The target was an isochorismatase-like domain-containing protein.

Target sequence: MTPANAAIVLVDHQPGVLAMASSLPAKTITTNTAVLAKLGEELGIPLVITSTRENLDFLGTNFVEIQKAAPKAYASRIKRAGTLNAFDDKAFVSAVKNTGRPNLIMAGLITDVCLFHSVSSAIKAGYKVYVVADASGSTTTLADAVTYDRMRDMGAIITTTFGVLFELYPNLAIPAGQKAEGIASGAFAQ

Starting nanobody (VHH), numbered sequentially along the chain: QVQLVESGGGMVQPGGSLRLSCAASGFTFSGYFMSWVRRAPGKGPEWVSYIDQKRNYILYADSVKGRFTISRDNAKNTLYLQMNSLKPEDTALYYCARVNFYGGRFDYWGQGTQVTVSS

Predicted structure:
């Protein structure tokens, strides 16, 4: 995948959903998700953000790290009423289709529920899906491991935030690569 | 059988403090988000605070921020609400509620404990 042929899709990164995702430290998930959001906002990769059941106070909207990293994409987020599979929401499907990108970089919460169903539907719809495991999580590490095996069997590529970032920007001698490196360095300083 | 039993309510003057407790039984307490909800006279229920299973995600209603502290003891299956700097508008019946993460907001409630703040 390249910066010209990929889009980023972030599914249900909300504080209440994150509290259920104990398979990774919460700061790992929020830091890596912010890196992905910054690639969209600062380097122009199309970014689709979605949330679920924001009417439930304990879920919240997308967590503050996303709001700060990608305020425009956050403002345009697809607020789903309760569909677990984001591809069952017409506005979400339209937003992803409107990127015009055949490669989807996907992360979400929780791994074996909303993320799994959304990845499954994306693959069936003909997208090449790259799943960012260290920007995702579920209730247990077993749930993550089993789910990533299922996604791989379906044709998804399981990767990491740094794996995505340096696949997109492998040349650190040019301005775009230097900006991507700066985003990665800034995330770990925090 | 899920049971939630609140205690610690009472009458207190403005500026006073109370600590509410909620004894939980009949379910794996440590597996659930918990909440304090209050019902003021003539009003519907309103949430006061939420706490996750591991005490890492805590929310307060704006009206109680800085004055109230939610906590939980998973070994004792008990939820707490420390209420400081109490005001007359805090007068309400206070309920312990179990959060229904995948359904509506709450699926089980206690009977409540009355808090009355008056001169």
């Amino acid at each position: 995948m390249t910066p010209a042929n990929a889009a980023i899709v972030l599914v249900d990164h909300q504080p209440g959903v994150l509290a259920m995702a104990s398979s990774l430290p919460a700061k790992t998930i929020t830091t890596n998700t912010a890196v992905l959001a910054k690639l969209g906002e600062e380097l122009g990769i199309p970014l689709v953000i979605t949330s679920t059941r924001e009417n439930l106070d304990f879920l919240g909207t997308n967590f503050v790290e996303i709001q700060k990293a990608a305020p425009k994409a956050y403002a345009s987020r697809i607020k789903r009423a309760g569909t677990l599979n984001a591809f069952d929401d017409k506005a979400f499907v339209s937003a992803v289709k409107n990127t015009g990108r055949p490669n989807l970089i996907m992360a979400g919460l929780i791994t074996d529920v909303c993320l799994f169903h959304s990845v499954s539907s994306a693959i069936k719809a003909g997208y090449k899906v790259y799943v960012v495991a260290d920007a995702s999580g579920s209730t247990t590490t077993l749930a993550d491991a089993v789910t990533y095996d299922r996604m791989r069997d379906m044709g998804a590529i399981i990767t990491t935030t740094f794996g995505v970032l340096f696949e997109l920007y492998p040349n650190l001698a040019i301005p775009a690569g230097q900006k991507a490196e700066g985003i990665a360095s800034g995330a770990f300083a925090q | 059988q899920v049971q939630l039993v609140e205690s610690g309510g009472g009458m207190v003057q403005p500026g006073g403090s109370l600590r509410l407790s909620c004894a939980a039984s009949g379910f794996t307490f440590s597996g659930y988000f918990m909440s304090w909800v209050r019902r003021a006279p003539g009003k519907g229920p309103e949430w006061v605070s939420y706490i996750d299973q591991k005490r890492n995600y805590i929310l307060y209603a704006d009206s109680v921020k800085g004055r109230f502290t939610i906590s939980r003891d998973n070994a004792k299956n008990t939820l707490y609400l420390q209420m400081n700097s109490l005001k007359p508008e805090d007068t309400a019946l206070y309920y312990c509620a179990r959060v229904n993460f995948y359904g509506g907001r709450f699926d089980y409630w206690g009977q409540g404990t009355q808090v009355t703040v008056s001169s």

All structures and effects on binding reported here were computed, not measured in an experiment.

## Variant 1: Y102W

Binder Tyr102, in CDR3, only grazed target Met20, Arg53 and Ile110. Following Y102W, the target was predicted to be bound better than by the starting nanobody, and this variant became the baseline. Trp102 packed against target Ile110 and Val113, suggesting that the larger ring reached a hydrophobic loop surface more fully.

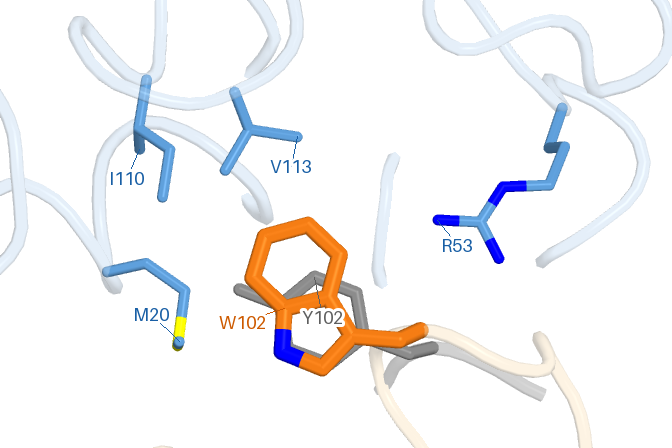
Y102W with target Met20, Arg53, Ile110 and Val113, showing the old side chain in gray, the new one in orange and target residues in blue. Here and below, any dashes link polar atoms that lie close in one sampled model; the text counts only contacts that most of the models share.

## Variant 2: F101W

Phe101 in CDR3 lay against target Gly16, Met20, Phe58 and Leu59, and its backbone hydrogen-bonded to target Arg53. When F101W was introduced, the modelled complex was far weaker than the baseline. No reliable pose emerged, perhaps because the loop as it stood could not accommodate the larger ring.

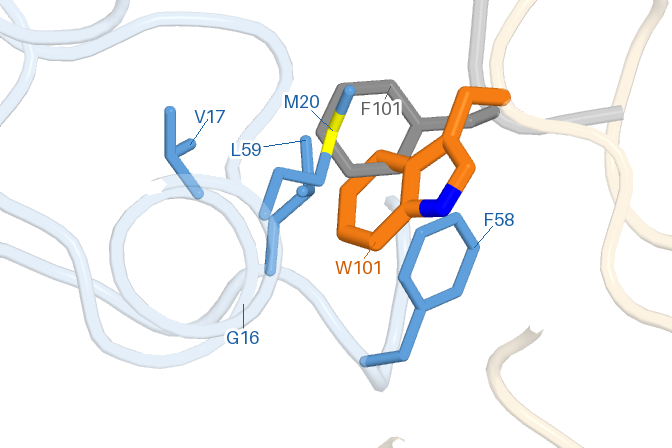
F101W with target Gly16, Val17, Met20, Phe58 and Leu59.

## Variant 3: F101Y and R105M

F101Y added a hydroxyl to the same ring, while R105M replaced a CDR3 arginine that brushed target Asn55 and Leu56. The pair was a large predicted loss for binding. The nanobody could not be placed with confidence. A hydroxyl may be costly among nonpolar target side chains, but neither mutation was tested alone.

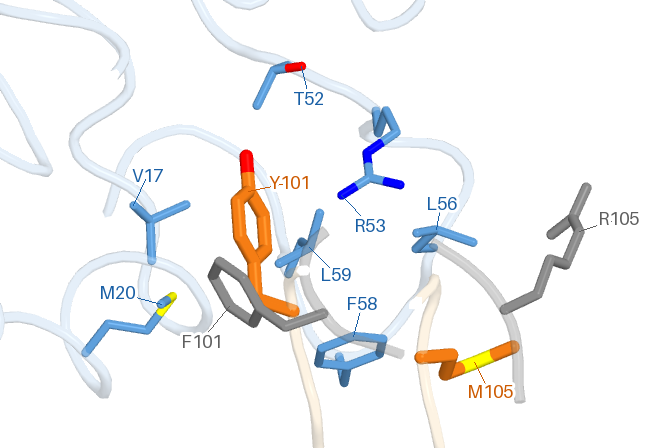
F101Y and R105M with target residues including Met20, Arg53, Leu56, Phe58 and Leu59.

## Variant 4: F33V

Phe33 in CDR1 rested on target Ala19, Met20 and Phe58. Following F33V, the complex showed severely impaired binding in the prediction. There was no dependable pose, and valine was probably too short to bridge these two helical segments of the target.

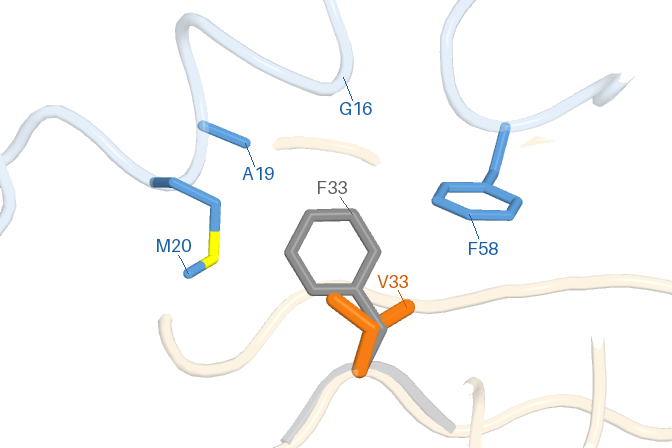
F33V laid onto the baseline pose, with target Gly16, Ala19, Met20 and Phe58.

## Variant 5: F33L

F33L put a longer aliphatic side chain in place of the same ring, beside target Ala19, Met20 and Phe58. This variant was expected to associate far less readily than the baseline. Its placement was also uncertain, suggesting that the site needed the size or flat face of phenylalanine as well as its hydrophobicity.

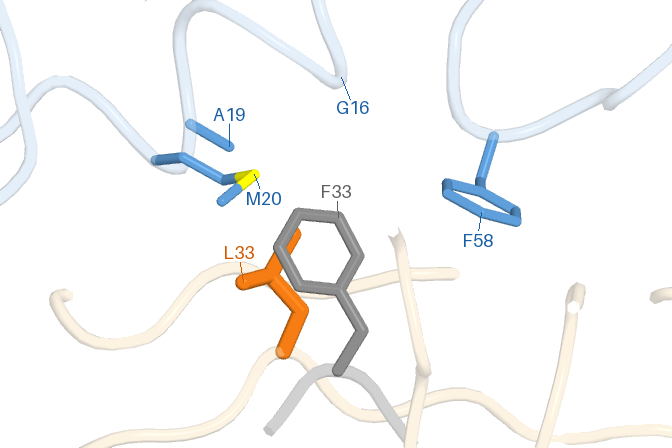
F33L with target Gly16, Ala19, Met20 and Phe58.

## Variant 6: V99P

Val99, at the start of CDR3, packed against target Phe58. Against the target, the V99P variant was predicted to perform far worse than the baseline. No convincing pose was found. Proline restricts the backbone and removes its amide hydrogen, which may have distorted the base of the loop.

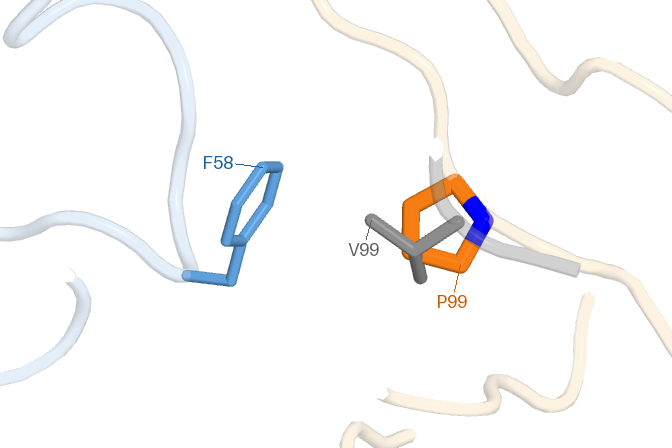
V99P laid onto the baseline pose, with target Phe58.

## Variant 7: Q53N

Binder Gln53, in CDR2, made only light contact with target Ala19 and Met20. Following Q53N, the target was predicted to be bound far worse than by the baseline. The shorter Asn53 kept no consistent contact, and binder Phe33 lost its packing on target Phe58. That indirect loss may have mattered more than the local one.

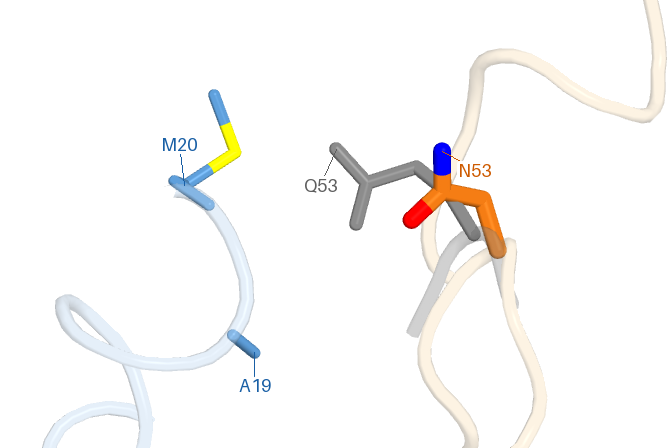
Q53N with target Ala19 and Met20.

## Variant 8: D52P

Asp52 in CDR2 sat against target Ala19. With D52P, the computed complex was much weaker. Pro52 still touched Ala19, but the nanobody shifted: its Asn56 gained contacts with target Ala19 and Ser22, and its Tyr57 traded target Gly16 for Leu18. Binder Phe33 left target Phe58, and binder Trp47 lost its hydrogen bond to target Asp57. Proline probably reshaped CDR2 at the expense of more valuable contacts.

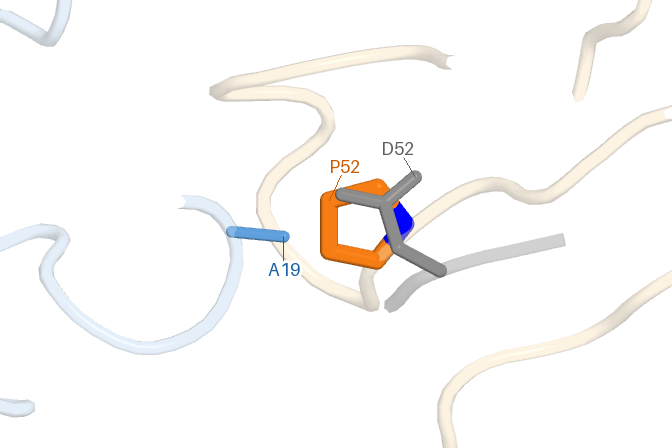
D52P with target Ala19.

## Variant 9: D52N and R105E

D52N removed the charge beside target Ala19, and R105E reversed the charge near target Asn55 and Leu56. Together they were a predicted loss for binding. Asn52 kept its packing and added a hydrogen bond to the backbone of target Ala19, while Glu105 packed against target Leu56. These added contacts did not explain the decline.

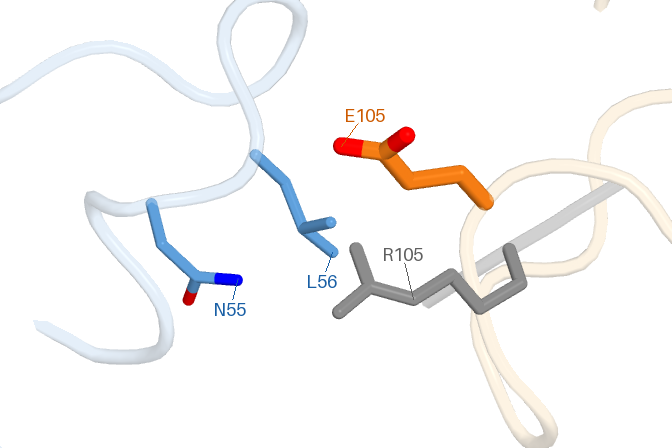
R105E with target Asn55 and Leu56.

## Variant 10: Y50K

Tyr50 in CDR2 lay against target Phe58. Following Y50K, the modelled complex showed greatly impaired binding. No trustworthy pose remained, and a flexible, charged lysine was probably a poor substitute for ring-to-ring packing.

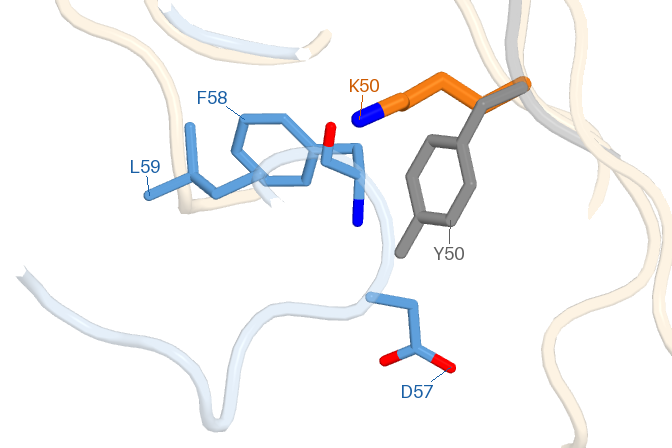
Y50K laid onto the baseline pose, with target Asp57, Phe58 and Leu59.

## Variant 11: F101W and G103S

F101W again enlarged the ring facing target Gly16, Met20, Phe58 and Leu59, now alongside G103S at a CDR3 glycine that grazed target Arg53. This variant was predicted to associate more readily than the baseline, and both mutations were carried forward with Y102W.

Trp101 hydrogen-bonded to the backbone of target Gly16 and packed against Val17, Met20, Phe58 and Leu59. Ser103 only brushed target Arg53 and Leu56. Binder Phe33, Tyr57 and Trp102 lost their packing on target Met20, Ala19 and Ile110, respectively. Since F101W alone had fared badly on the same baseline, serine made the difference, possibly by favoring a loop shape that seated the indole. G103S alone was not tested.

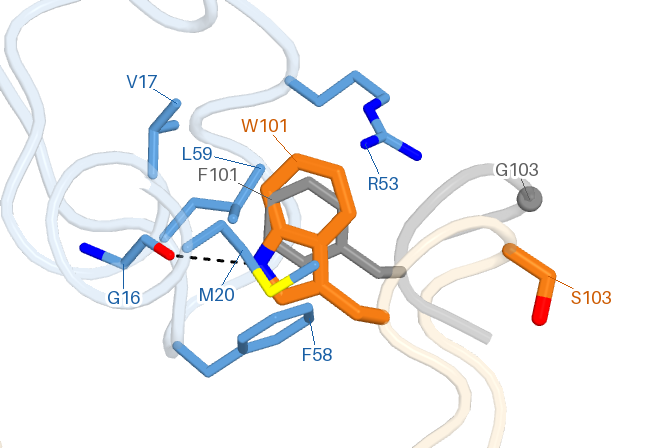
F101W and G103S with target Gly16, Val17, Met20, Arg53, Phe58 and Leu59.

## Variant 12: Y57V

Binder Tyr57, in CDR2, packed against target Pro15, Gly16 and Phe58 and hydrogen-bonded to the Phe58 backbone. In the prediction, the Y57V variant performed far worse than the baseline. Val57 touched only target Pro15 and Ala19, and binder Phe33 lost target Gly16. Losing both the ring and the hydrogen bond at Phe58 was the likely cause.

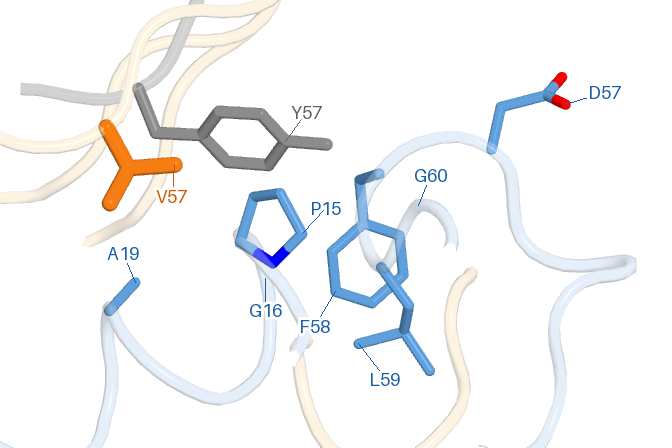
Y57V with target residues including Pro15, Gly16, Ala19 and Phe58.

## Variant 13: K54R

Lys54 in CDR2 scarcely reached target Ser22. Following K54R, the target was expected to be bound about as well as by the baseline, and the mutation was not kept. Arg54 packed against target Ser22 and hydrogen-bonded to the Ala19 backbone. The cost of ordering and desolvating a long, charged side chain may have offset these contacts.

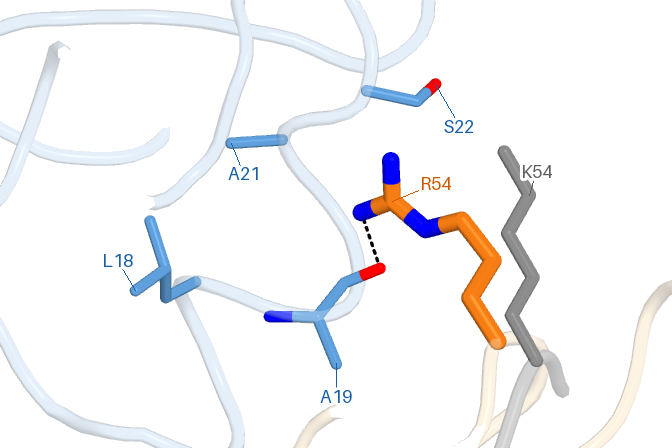
K54R with target Leu18, Ala19, Ala21 and Ser22.

## Variant 14: F33G and G104D

F33G removed the ring that now rested on target Gly16, Ala19 and Phe58, while G104D replaced a CDR3 glycine lightly touching target Leu56 and Phe58. The combination was a large computed loss for binding. It gave no reliable pose. The earlier Phe33 variants suggested that losing the ring could suffice, though a carboxylate near nonpolar residues may have contributed.

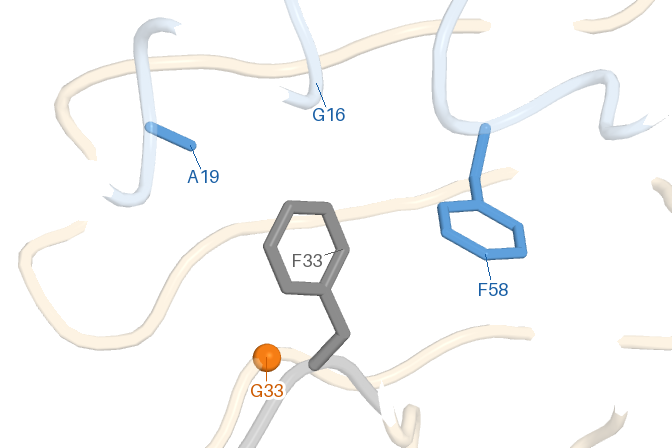
F33G with target Gly16, Ala19 and Phe58.

## Variant 15: Q53L and Y57R

Binder Gln53 skimmed target Ala19 and Met20, and binder Tyr57 engaged target Pro15, Gly16 and Phe58. Following Q53L and Y57R, the complex showed sharply impaired predicted binding. Leu53 just grazed target Ala19, on which binder Asp52 no longer packed. Arg57 kept target Pro15 and hydrogen-bonded to the backbone of target Asp57, but lost Gly16 and Phe58. As with Y57V, removing tyrosine probably hurt, although the two mutations were not separated.

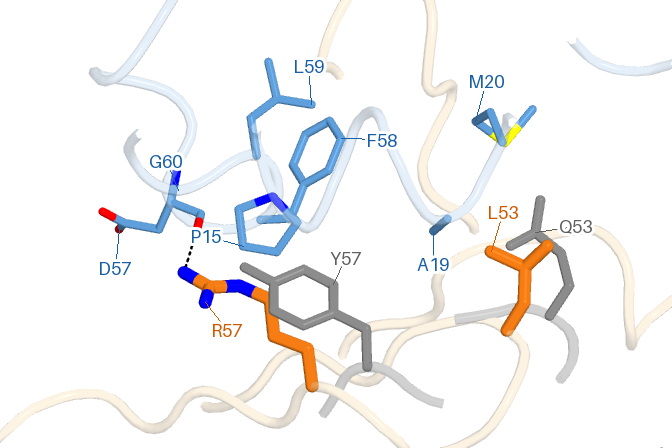
Q53L and Y57R with target residues including Pro15, Ala19, Met20, Asp57 and Phe58.

## Variant 16: L59N

Binder Leu59, in CDR2, leaned on target Asp57. The L59N variant was modelled as associating less readily than the baseline. Binder Asn59 and Tyr57 both hydrogen-bonded to the backbone of target Asp57, and binder Tyr50 gained packing on that residue. However, Tyr57 gave up its bond to the target Phe58 backbone. That bond and the leucine packing were apparently worth more than their replacements.

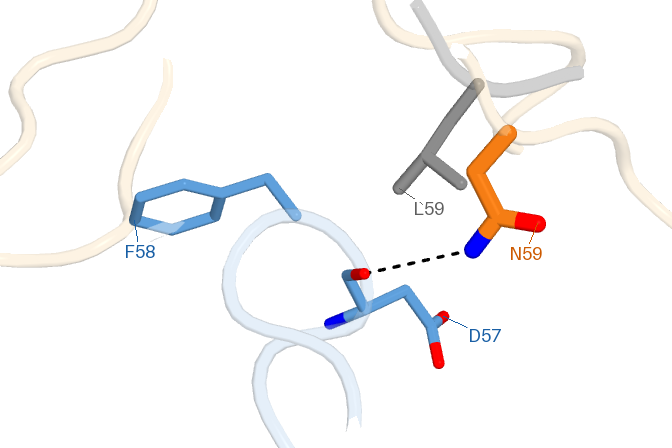
L59N with target Asp57 and Phe58.

## Variant 17: R55G

Arg55 in CDR2 had no lasting contact with the target. The R55G variant was predicted to perform better than the baseline, and the mutation was carried forward. Gly55 made no steady contact either, so contacts did not explain the gain. Glycine may have eased the CDR2 turn.

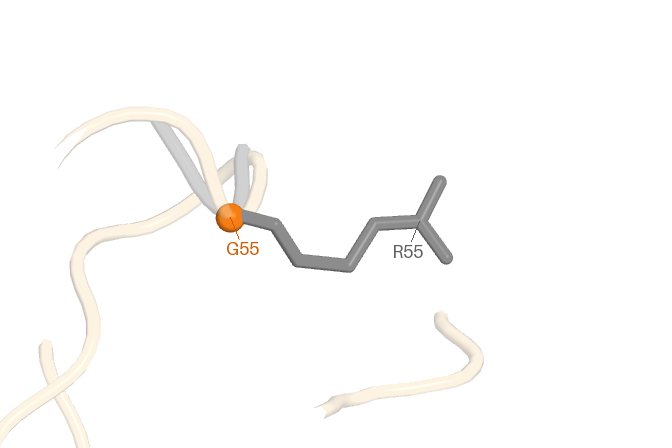
R55G, with no target residue close enough to be drawn.

## Variant 18: N100F and G104V

In CDR3, Asn100 lightly touched target Phe58, and Gly104 brushed target Leu56 and Phe58. Following N100F and G104V, the target was predicted to be bound far worse than by the baseline. No pose could be assigned with confidence. The added bulk may have crowded Phe58 or bent the loop, with either mutation or both responsible.

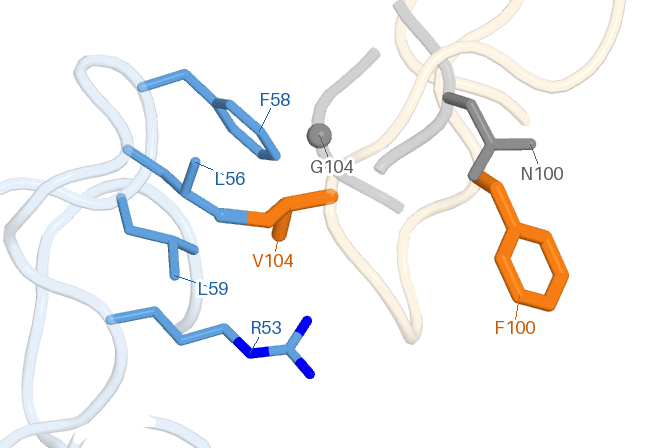
N100F and G104V with target Arg53, Leu56, Phe58 and Leu59.

## Final design

Variant 17 was the best overall, carrying R55G, F101W, Y102W and G103S. It had a confidently modelled interface and was predicted to bind far better than the starting nanobody.

Final sequence: QVQLVESGGGMVQPGGSLRLSCAASGFTFSGYFMSWVRRAPGKGPEWVSYIDQKGNYILYADSVKGRFTISRDNAKNTLYLQMNSLKPEDTALYYCARVNWWSGRFDYWGQGTQVTVSS

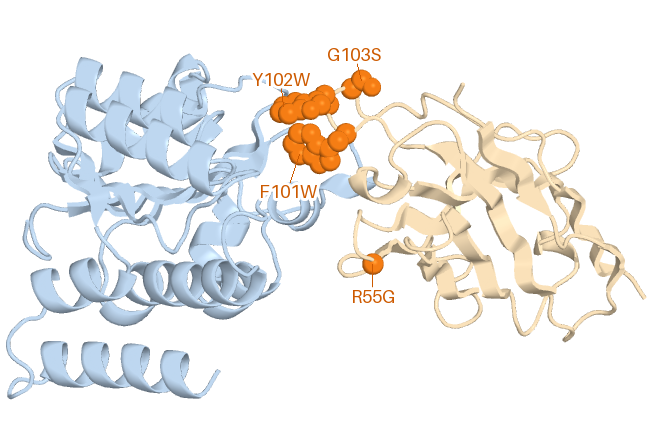
The final complex, with the target in pale blue, the binder in pale orange and side chains that differ from the start as orange spheres.

## What the predictions favored

The predictions favored aromatic and hydrophobic packing around target Phe58 and the helical stretch from Pro15 to Met20. Binder Phe33, Tyr57 and Trp101 bridged these surfaces, with the latter two also hydrogen-bonding to the target backbone. Binder Tyr50 and Val99 added packing on Phe58, while binder Trp47 and Leu59 engaged target Asp57.

Tryptophan at binder position 101 was favored only together with Ser103. It was also favored at 102, although its packing on target Ile110 and Val113 did not persist in the final model, where its backbone bonded to target Arg53. Glycine suited binder position 55, away from direct contact.

The mutations to avoid in the binder were smaller or nonaromatic residues at 33, 50 and 57, proline at 52 or 99, and asparagine in place of Gln53 or Leu59. Keeping Gly104 looked prudent, though it was only mutated alongside other positions. Extra hydrogen bonds did not by themselves improve predicted binding, so preserving the contacts around target Phe58 came first.